# Substitutions in a minibinder against a MogA/MoaB family protein

The target is a bacterial molybdenum cofactor biosynthesis protein of the MogA/MoaB family.

Target sequence: MISISIITISDRCSRKEAEDQSGKYLIEALKKSGFNLGKYIIIPDEEEIIIKNLKEITDNKLSNVIITTGGTGISPRDVTPEATKKVIEKELYGISEYIRAESAKKNKKALLSRMVSGVRGECLIINFPGSLNAVKECFDLISDIIPHAIDMIAGKGH

Starting binder sequence: MILEVKKVDDYGEFIEVEFEDRIDVYEDDVGQFEVLEDGSIITKDGFLFKYEDGTFTFEPWEDN

Backbone model:
């Protein structure tokens, strides 16, 4: 059974100044798609904290997949892609490119997203943008490839 | 190892456990936590011990 951890990266949510609508949506969506919930954590937009938590989940094999939400834009505090690049061992350009291209057909602001996807050890890490509408679209676009990606990471499906 | 907890908020359907640099969230509908009679909490990741002054500590389960 594939387990998915959710990391919400948001200064406001980590200070309890906003509700984590995107993280809560992802929990419901992954359950409806037949995945198990791994960790669900909320952390601030701090590069070192993001790296630490990505490594904790991957290196301790706490889940097969990590979906992050938030910190992928071009604002000064947006550092999720930089943190993710420091953690992954193999970048999966196709996942992020597909999400941006398909999302841009409906909303050109998707071109400003700097999301990254990749693999560390046996764990697939996928960045999503922070907004609820973006998260809904991103999950719908890629959730069906996750089982195949996990098989490939394990050395199956070739 | 016993960790200090800044705060535990119990919303019924989920709990939020605040550490220094992150919030861990546990969901009831998938069996991730159980609140005991003394207010201590069993979670999938460890035990939240409630002290008489209302504060908590967190002890992770042993690694397998």
């Amino acid at each position: 059974m594939i387990s998915i951890s959710i990391i919400t990266i948001s200064d406001r949510c980590s200070r309890k100044e906003a509700e984590d609508q995107s993280g809560k949506y992802l929990i419901e969506a992954l359950k409806k798609s037949g995945f198990n919930l791994g960790k669900y954590i909320i952390i601030p937009d701090e590069e070192e904290i993001i790296i630490k938590n990505l490594k904790e989940i991957t290196d301790n094999k706490l889940s097969n997949v990590i979906i992050t939400t938030g910190g992928t834009g071009i604002s000064p505090r947006d550092v999720t892609p930089e943190a993710t690049k420091k953690v992954i061992e193999k970048e999966l350009y196709g996942i992020s490119e597909y999400i941006r291209a398909e999302s841009a057909k409906k909303n050109k602001k998707a071109l400003l997203s700097r999301m990254v996807s990749g693999v560390r050890g046996e764990c697939l890490i996928i960045n999503f943008p922070g907004s609820l509408n973006a998260v809904k679209e991103c999950f719908d676009l890629i959730s069906d490839i996750i089982p195949h990606a996990i098989d490939m990471i394990a050395g199956k499906g070739h | 190892m016993i960790l200090e907890v800044k705060k535990v908020d119990d919303y019924g359907e989920f709990i939020e456990v605040e550490f220094e640099d992150r919030i861990d969230v546990y969901e009831d509908d998938v069996g991730q936590f159980e609140v005991l009679e003394d207010g201590s909490i069993i979670t999938k990741d460890g035990f939240l011990f409630k002290y008489e002054d209302g504060t908590f500590t967190f002890e992770p389960w042993e690694d397998n």

All structures and outcomes here are computed, not measured: changes in binding reflect how a structure prediction model rates each variant's interface.

## The strand pairing and its flanking loops

E16D/I23F changes binder Glu16, which forms a salt bridge with target Lys16, and binder Ile23, which lies against target Ser14 and Lys16 while hydrogen bonding, backbone to backbone, with target Ile42. The variant scores far below its parent, the starting design. The model cannot place it reliably. Aspartate may be too short for the salt bridge, or phenylalanine too bulky beside the paired strands.

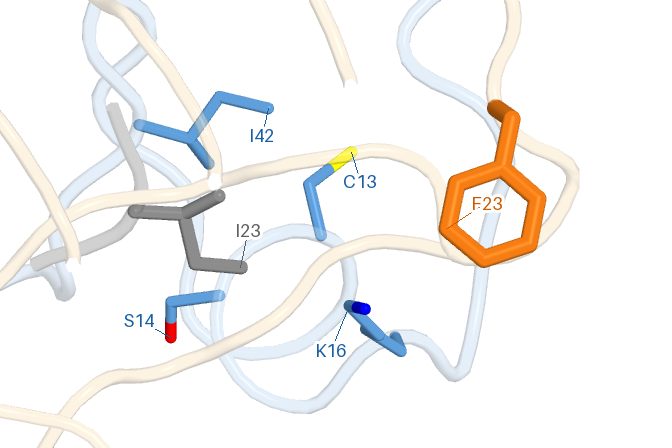
I23F, overlaid on the parent's pose near target Ser14, Lys16 and Ile42, with the old side chain gray, the new one orange and target residues blue. Here and below, any dashes link polar atoms that lie close in one sampled model; the description keeps to bonds found in a majority of the models.

R22Y/D29K/T43S alters two binder loop residues and Thr43, which has no lasting target contact. Arg22 lies across target Ile41 and Ile43, hydrogen bonds to Asn53 and pairs with Glu56, while Asp29 pairs with target Lys31. Predicted affinity is much lower. No dependable pose emerges, plausibly because both salt bridges are forfeited and the new lysine would repel target Lys31.

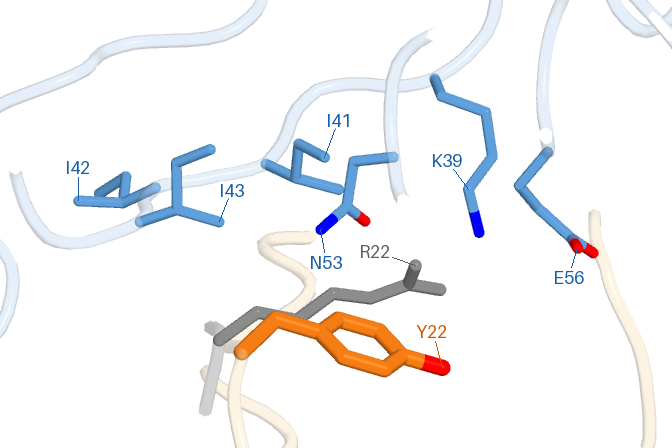
R22Y with target Ile41, Ile43, Asn53 and Glu56.

D21A/D29Q removes two binder loop charges: Asp21 rests against target Ile49, and Asp29 pairs with target Lys31. The modelled interface deteriorates sharply. The binder's position becomes uncertain, perhaps because alanine offers little surface and glutamine cannot form a salt bridge.

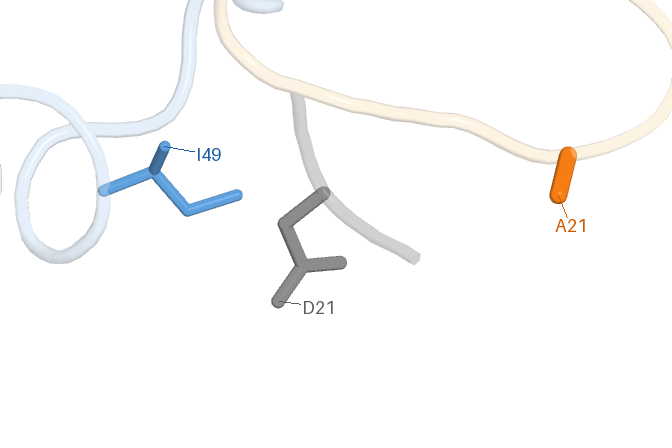
D21A, overlaid on the parent's pose beside target Ile49.

## The face toward target Lys16, Ile27 and Tyr40

E18Q/E27L replaces binder Glu18, a second-strand partner of target Lys16, and third-strand Glu27, which pairs with target Lys24 and touches target Ile27. Predicted affinity is much higher, and this variant becomes the parent. Gln18 only grazes target Lys16, Leu27 meets target Leu37, and binder Val25 loses contact with target Ile42. Leucine probably suits this hydrophobic patch better than a carboxylate, which is costly to bury, though Gln18 may contribute too.

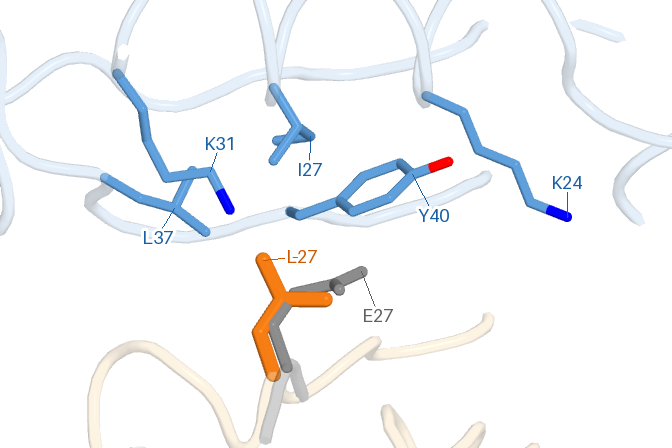
E27L among target Lys24, Ile27, Leu37 and Tyr40.

In V25I/V30F, binder Val25 sits against target Tyr40 and hydrogen bonds to its backbone, while Val30, in a loop, just brushes target Lys31. The pair is predicted to be advantageous and is carried forward. Ile25 keeps the Tyr40 contacts and also reaches target Ile42, and Phe30 spreads over target Lys31, Asn36 and Leu37. The added nonpolar surface seems to outweigh a lost salt bridge between binder Asp9 and target Lys16.

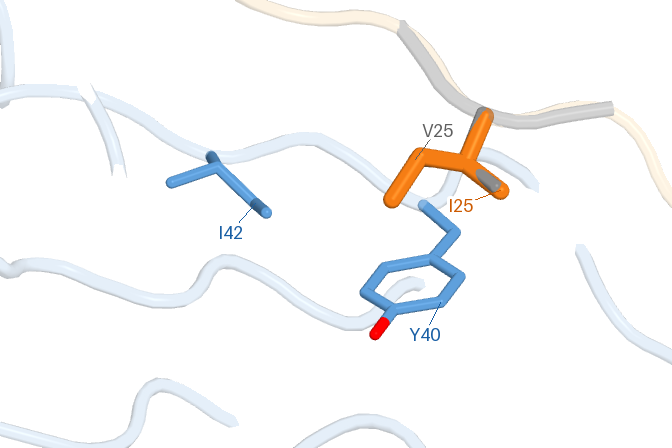
V25I beside target Tyr40 and Ile42.

E16R/K44R reverses the charge of binder Glu16, the partner of target Lys16, and lengthens binder Lys44, which sits near the like charge of target Lys39. This variant scores below the parent. Arg16 touches target Lys16, and Arg44 hydrogen bonds to the backbone of target Gly38 and Leu62. Binder Asp9 and Gln18 now engage target Lys16, but binder Lys7 also comes close, so crowding of positive charge may explain the decline.

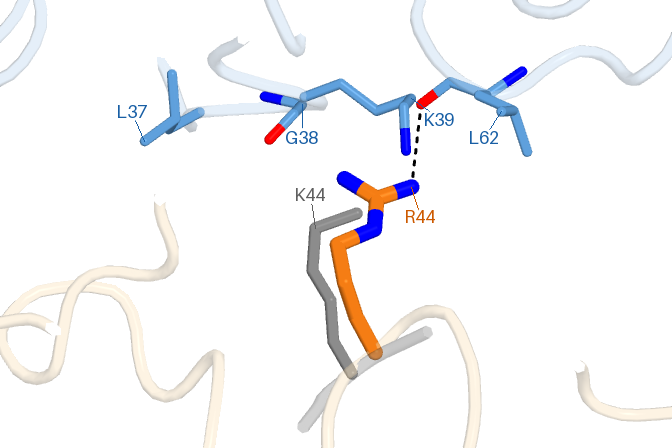
K44R near target Gly38, Lys39 and Leu62.

## The target strand and the helices beside it

R22K/D24Q changes binder Arg22, which spans target Ile41, Ile43, Asn53 and Glu56, and binder Asp24, which pairs with target Lys39 and touches Ile41. The combination is predicted to be severely damaging. No trustworthy pose is found. Lysine keeps the charge but lacks arginine's branched hydrogen-bonding head, and glutamine gives up the attraction to Lys39; either could matter.

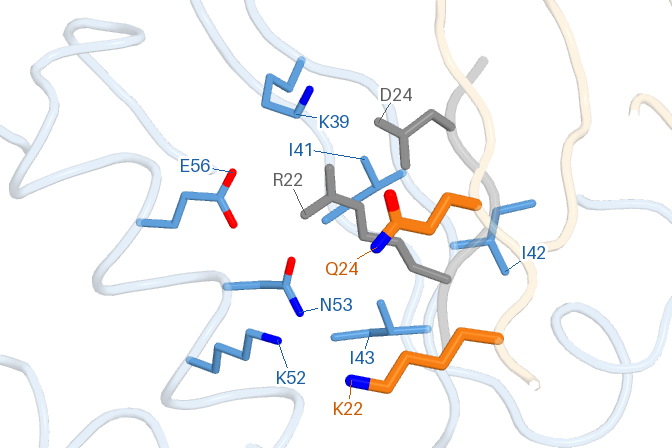
R22K and D24Q, overlaid on the parent's pose near target Lys39, Ile41, Asn53 and Glu56.

D21Y/I25M/F30Y alters binder Asp21 at target Ile49, Ile25 at target Tyr40 and Ile42, and Phe30 at target Lys31, Asn36 and Leu37. Predicted affinity falls steeply. Tyr21 and Met25 keep their predecessors' partners, and Tyr30 hydrogen bonds to the backbone of target Ile27 and Lys31. The contacts do not explain the drop.

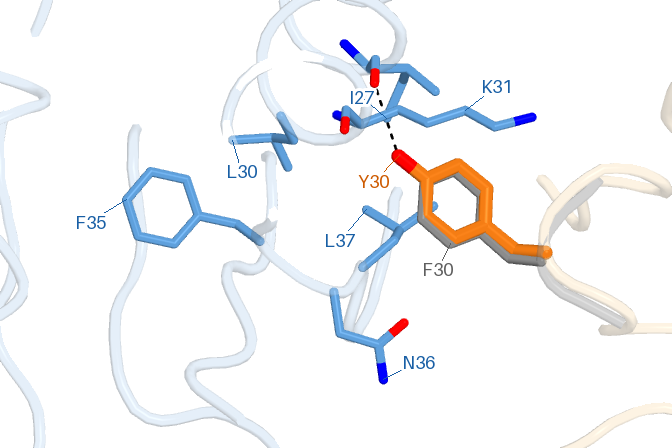
F30Y among target Ile27, Lys31, Asn36 and Leu37.

L27K/K44A replaces binder Leu27, which in this parent leans on target Ile27, and binder Lys44, near target Lys39. It scores far below the parent. The pose shifts, Lys27 meets target Leu37, and Ala44 makes no consistent contact. A positive charge probably fits poorly in a hydrophobic patch bordered by target Lys24 and Lys31.

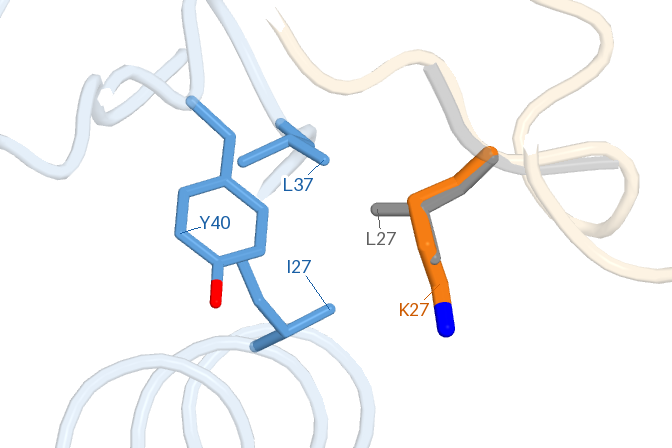
L27K near target Ile27, Leu37 and Tyr40.

R22H/I25V/Q32E exchanges binder Arg22 in its site by target Glu56, shortens Ile25 at target Tyr40 and Ile42, and charges Gln32, which hydrogen bonds to the backbone of target Gly38. The modelled interface deteriorates greatly. Val25 retains its partners, but His22 touches only target Ile41, Glu32 loses the hydrogen bond, and binder Asp24 lets go of target Lys39 and Ile41. New salt bridges, from binder Asp9 to target Lys16 and Asp21 to target Lys52, apparently cannot compensate.

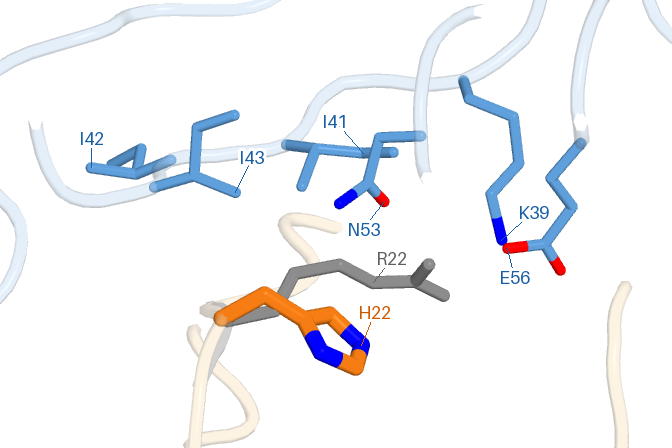
R22H with target Ile41, Ile43, Asn53 and Glu56.

R22E/I25V/D29E reverses the binder charge facing target Glu56, trims Ile25 beside target Tyr40, and lengthens Asp29, the partner of target Lys31. Predicted affinity is far lower. The model settles on no reliable arrangement. Repulsion between binder Glu22 and target Glu56 is a likely contributor.

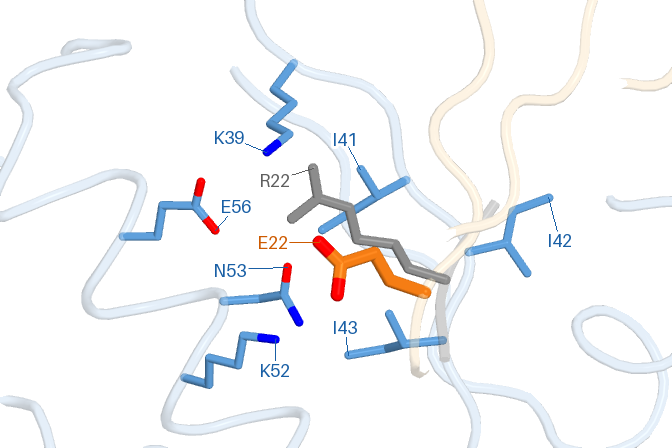
R22E near target Lys39, Lys52, Asn53 and Glu56.

D21L/R22K/D24S changes binder Asp21 at target Ile49, Arg22 at target Asn53 and Glu56, and Asp24 at target Lys39. Together these are predicted to be heavily damaging. The complex cannot be modelled with confidence. As with R22K/D24Q, keeping a positive charge at position 22 is not enough when Asp24 is also replaced.

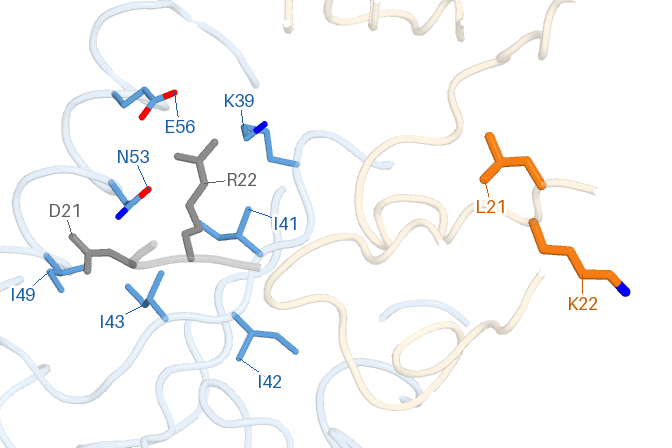
R22K and D21L, overlaid on the parent's pose near target Ile43, Ile49, Asn53 and Glu56.

R22I/D24L/L27V puts hydrophobic residues in place of binder Arg22 and Asp24, which both touch target Ile41 and pair with Glu56 and Lys39 respectively. It also shrinks binder Leu27 at target Ile27. The variant scores far below the parent. Ile22 reaches target Ile43 and Ile49, Leu24 stays on Ile41, and Val27 meets target Leu37, while binder Asp21 leaves Ile49. Nonpolar contact seems a poor replacement for the lost polar bonds.

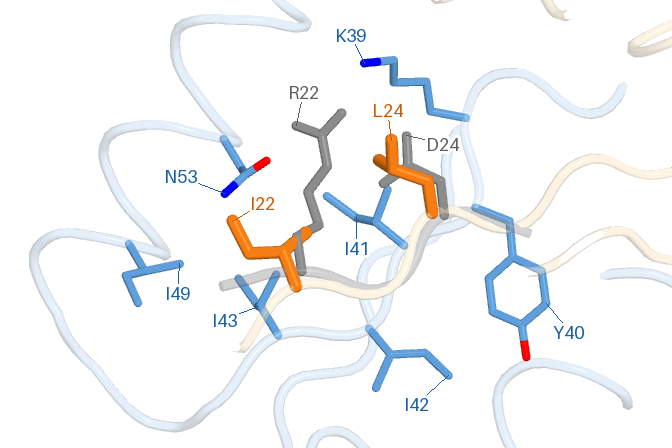
R22I and D24L near target Lys39, Ile41, Ile43 and Ile49.

## The third strand and the loop around target Gly38

L27W/K44Q/D63L enlarges binder Leu27 at target Ile27, neutralizes Lys44 near target Lys39, and replaces Asp63, which has no regular target partner. The modelled interface improves, making this the new parent. Trp27 covers target Ile27 and Tyr40, Gln44 hydrogen bonds to the backbone of target Gly38, and Leu63 skims target Asn60. Binder Phe14 and Asp45 also settle against target Lys24 and Lys39 respectively. Broader packing and relief of charge repulsion are both plausible causes.

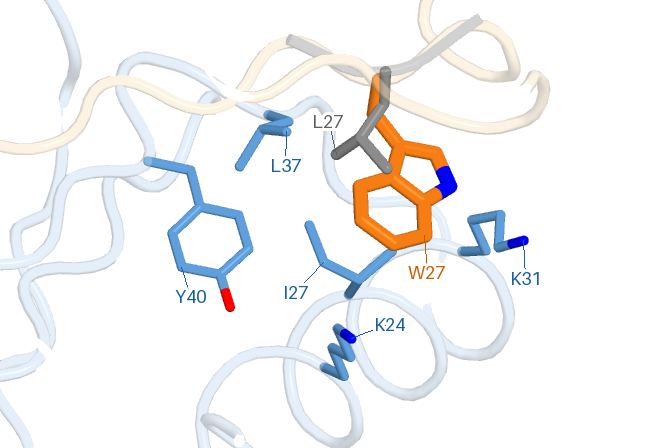
L27W among target Lys24, Ile27, Leu37 and Tyr40.

I23T/I25Q introduces polar side chains at the two binder isoleucines whose backbones pair with target Ile42 and Tyr40. Predicted affinity drops sharply. No convincing pose remains, suggesting that the strand pairing relies on hydrophobic side chains to support and shield its hydrogen bonds.

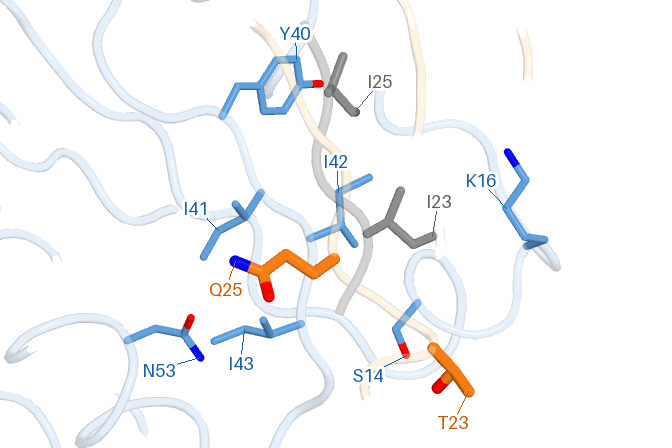
I23T and I25Q, overlaid on the parent's pose near target Ser14, Lys16, Tyr40 and Ile42.

E16M/R22H/Y26L replaces binder Glu16 and Arg22, the partners of target Lys16 and Glu56, along with Tyr26, which is only in slight contact with target Lys39. The set is predicted to be strongly damaging. Its placement is unreliable, possibly because salt bridges at two separate sites are removed together.

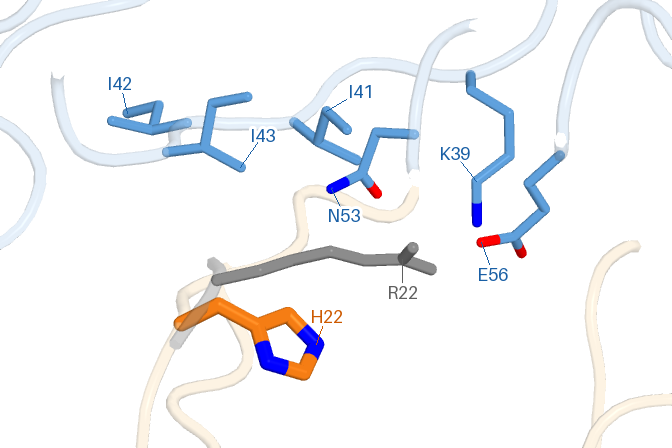
R22H, overlaid on the parent's pose near target Ile41, Ile43, Asn53 and Glu56.

Q44F/L63I changes binder Gln44, hydrogen bonded to target Gly38, and Leu63, at the fringe of target Asn60. The pair is predicted to be tolerated, scoring about level with the parent, which is retained. Phe44 lies against target Gly38 and Lys39, Ile63 rests on Asn60, and binder Tyr26 gains a hydrogen bond to Lys39. These contacts may offset the lost bond.

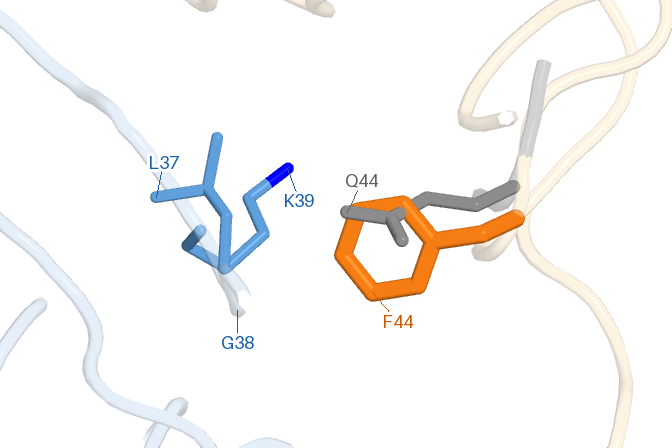
Q44F beside target Leu37, Gly38 and Lys39.

W27Y/D45E swaps the binder ring covering target Ile27 and Tyr40 and lengthens binder Asp45, which pairs with target Lys39. Predicted affinity is lower. Tyr27 keeps both partners and adds target Leu37, but neither Glu45 nor binder Asp24 now forms a salt bridge with Lys39. That loss may matter more than the change of ring.

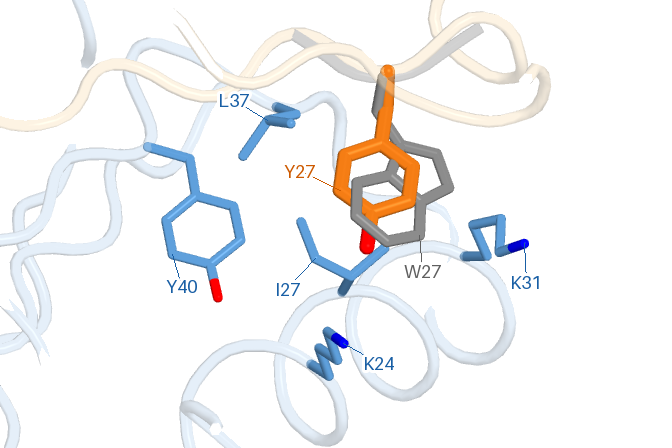
W27Y among target Ile27, Leu37 and Tyr40.

R22L/F30W removes binder Arg22 from target Asn53 and Glu56 and enlarges binder Phe30, which covers target Lys31, Asn36 and Leu37. The variant scores far below the parent. It has no well-defined pose. Because every variant lacking Arg22 fares poorly, tryptophan at position 30 cannot be judged separately.

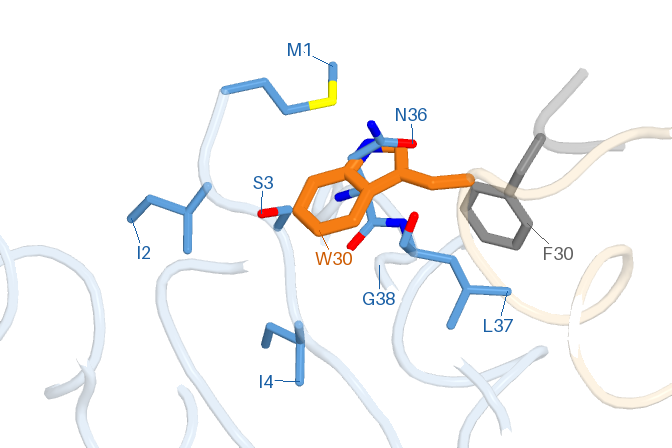
F30W, overlaid on the parent's pose near target Met1, Ile2, Asn36 and Leu37.

## The whole interface

The best design carries E18Q/V25I/E27W/V30F/K44Q/D63L. It scores far above the starting design, and its interface is predicted with confidence.

Best binder sequence: MILEVKKVDDYGEFIEVQFEDRIDIYWDDFGQFEVLEDGSIITQDGFLFKYEDGTFTFEPWELN

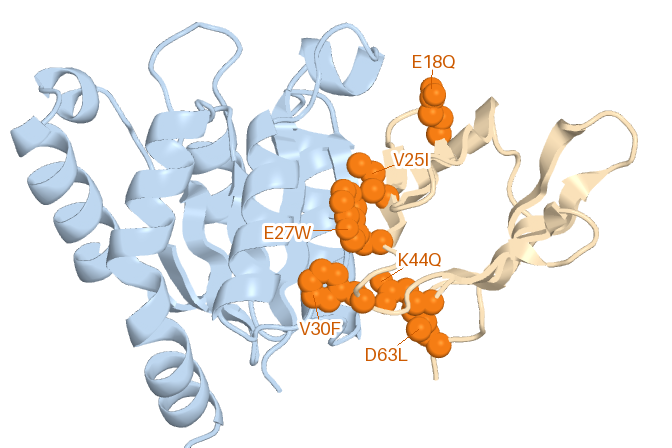
The whole final complex, with the target pale blue, the binder pale orange and side chains that differ from the start as orange spheres.

The predictions favor a binder strand paired with target Tyr40 and Ile42, supported by branched hydrophobic residues such as isoleucine at binder positions 23 and 25. Next to it, they favor a large nonpolar side chain at 27, leucine or tryptophan, over target Ile27, and phenylalanine at 30 against target Lys31, Asn36 and Leu37.

At the strand's other end, they favor arginine at binder position 22, which can lie across target Ile41 and Ile43 and still reach Asn53 and Glu56. Acidic residues at binder positions 16, 24, 29 and 45 complement target Lys16, Lys39 and Lys31, and Asp21 stays beside target Ile49. Position 44 accommodates neutral glutamine or phenylalanine near target Gly38.

The predictions disfavor replacing Arg22, making binder positions 23 and 25 polar, placing a charge at 27, and adding positive charge near the target's lysines. Since every variant combines substitutions, each of these preferences is an inference, with Arg22 the most repeatedly supported.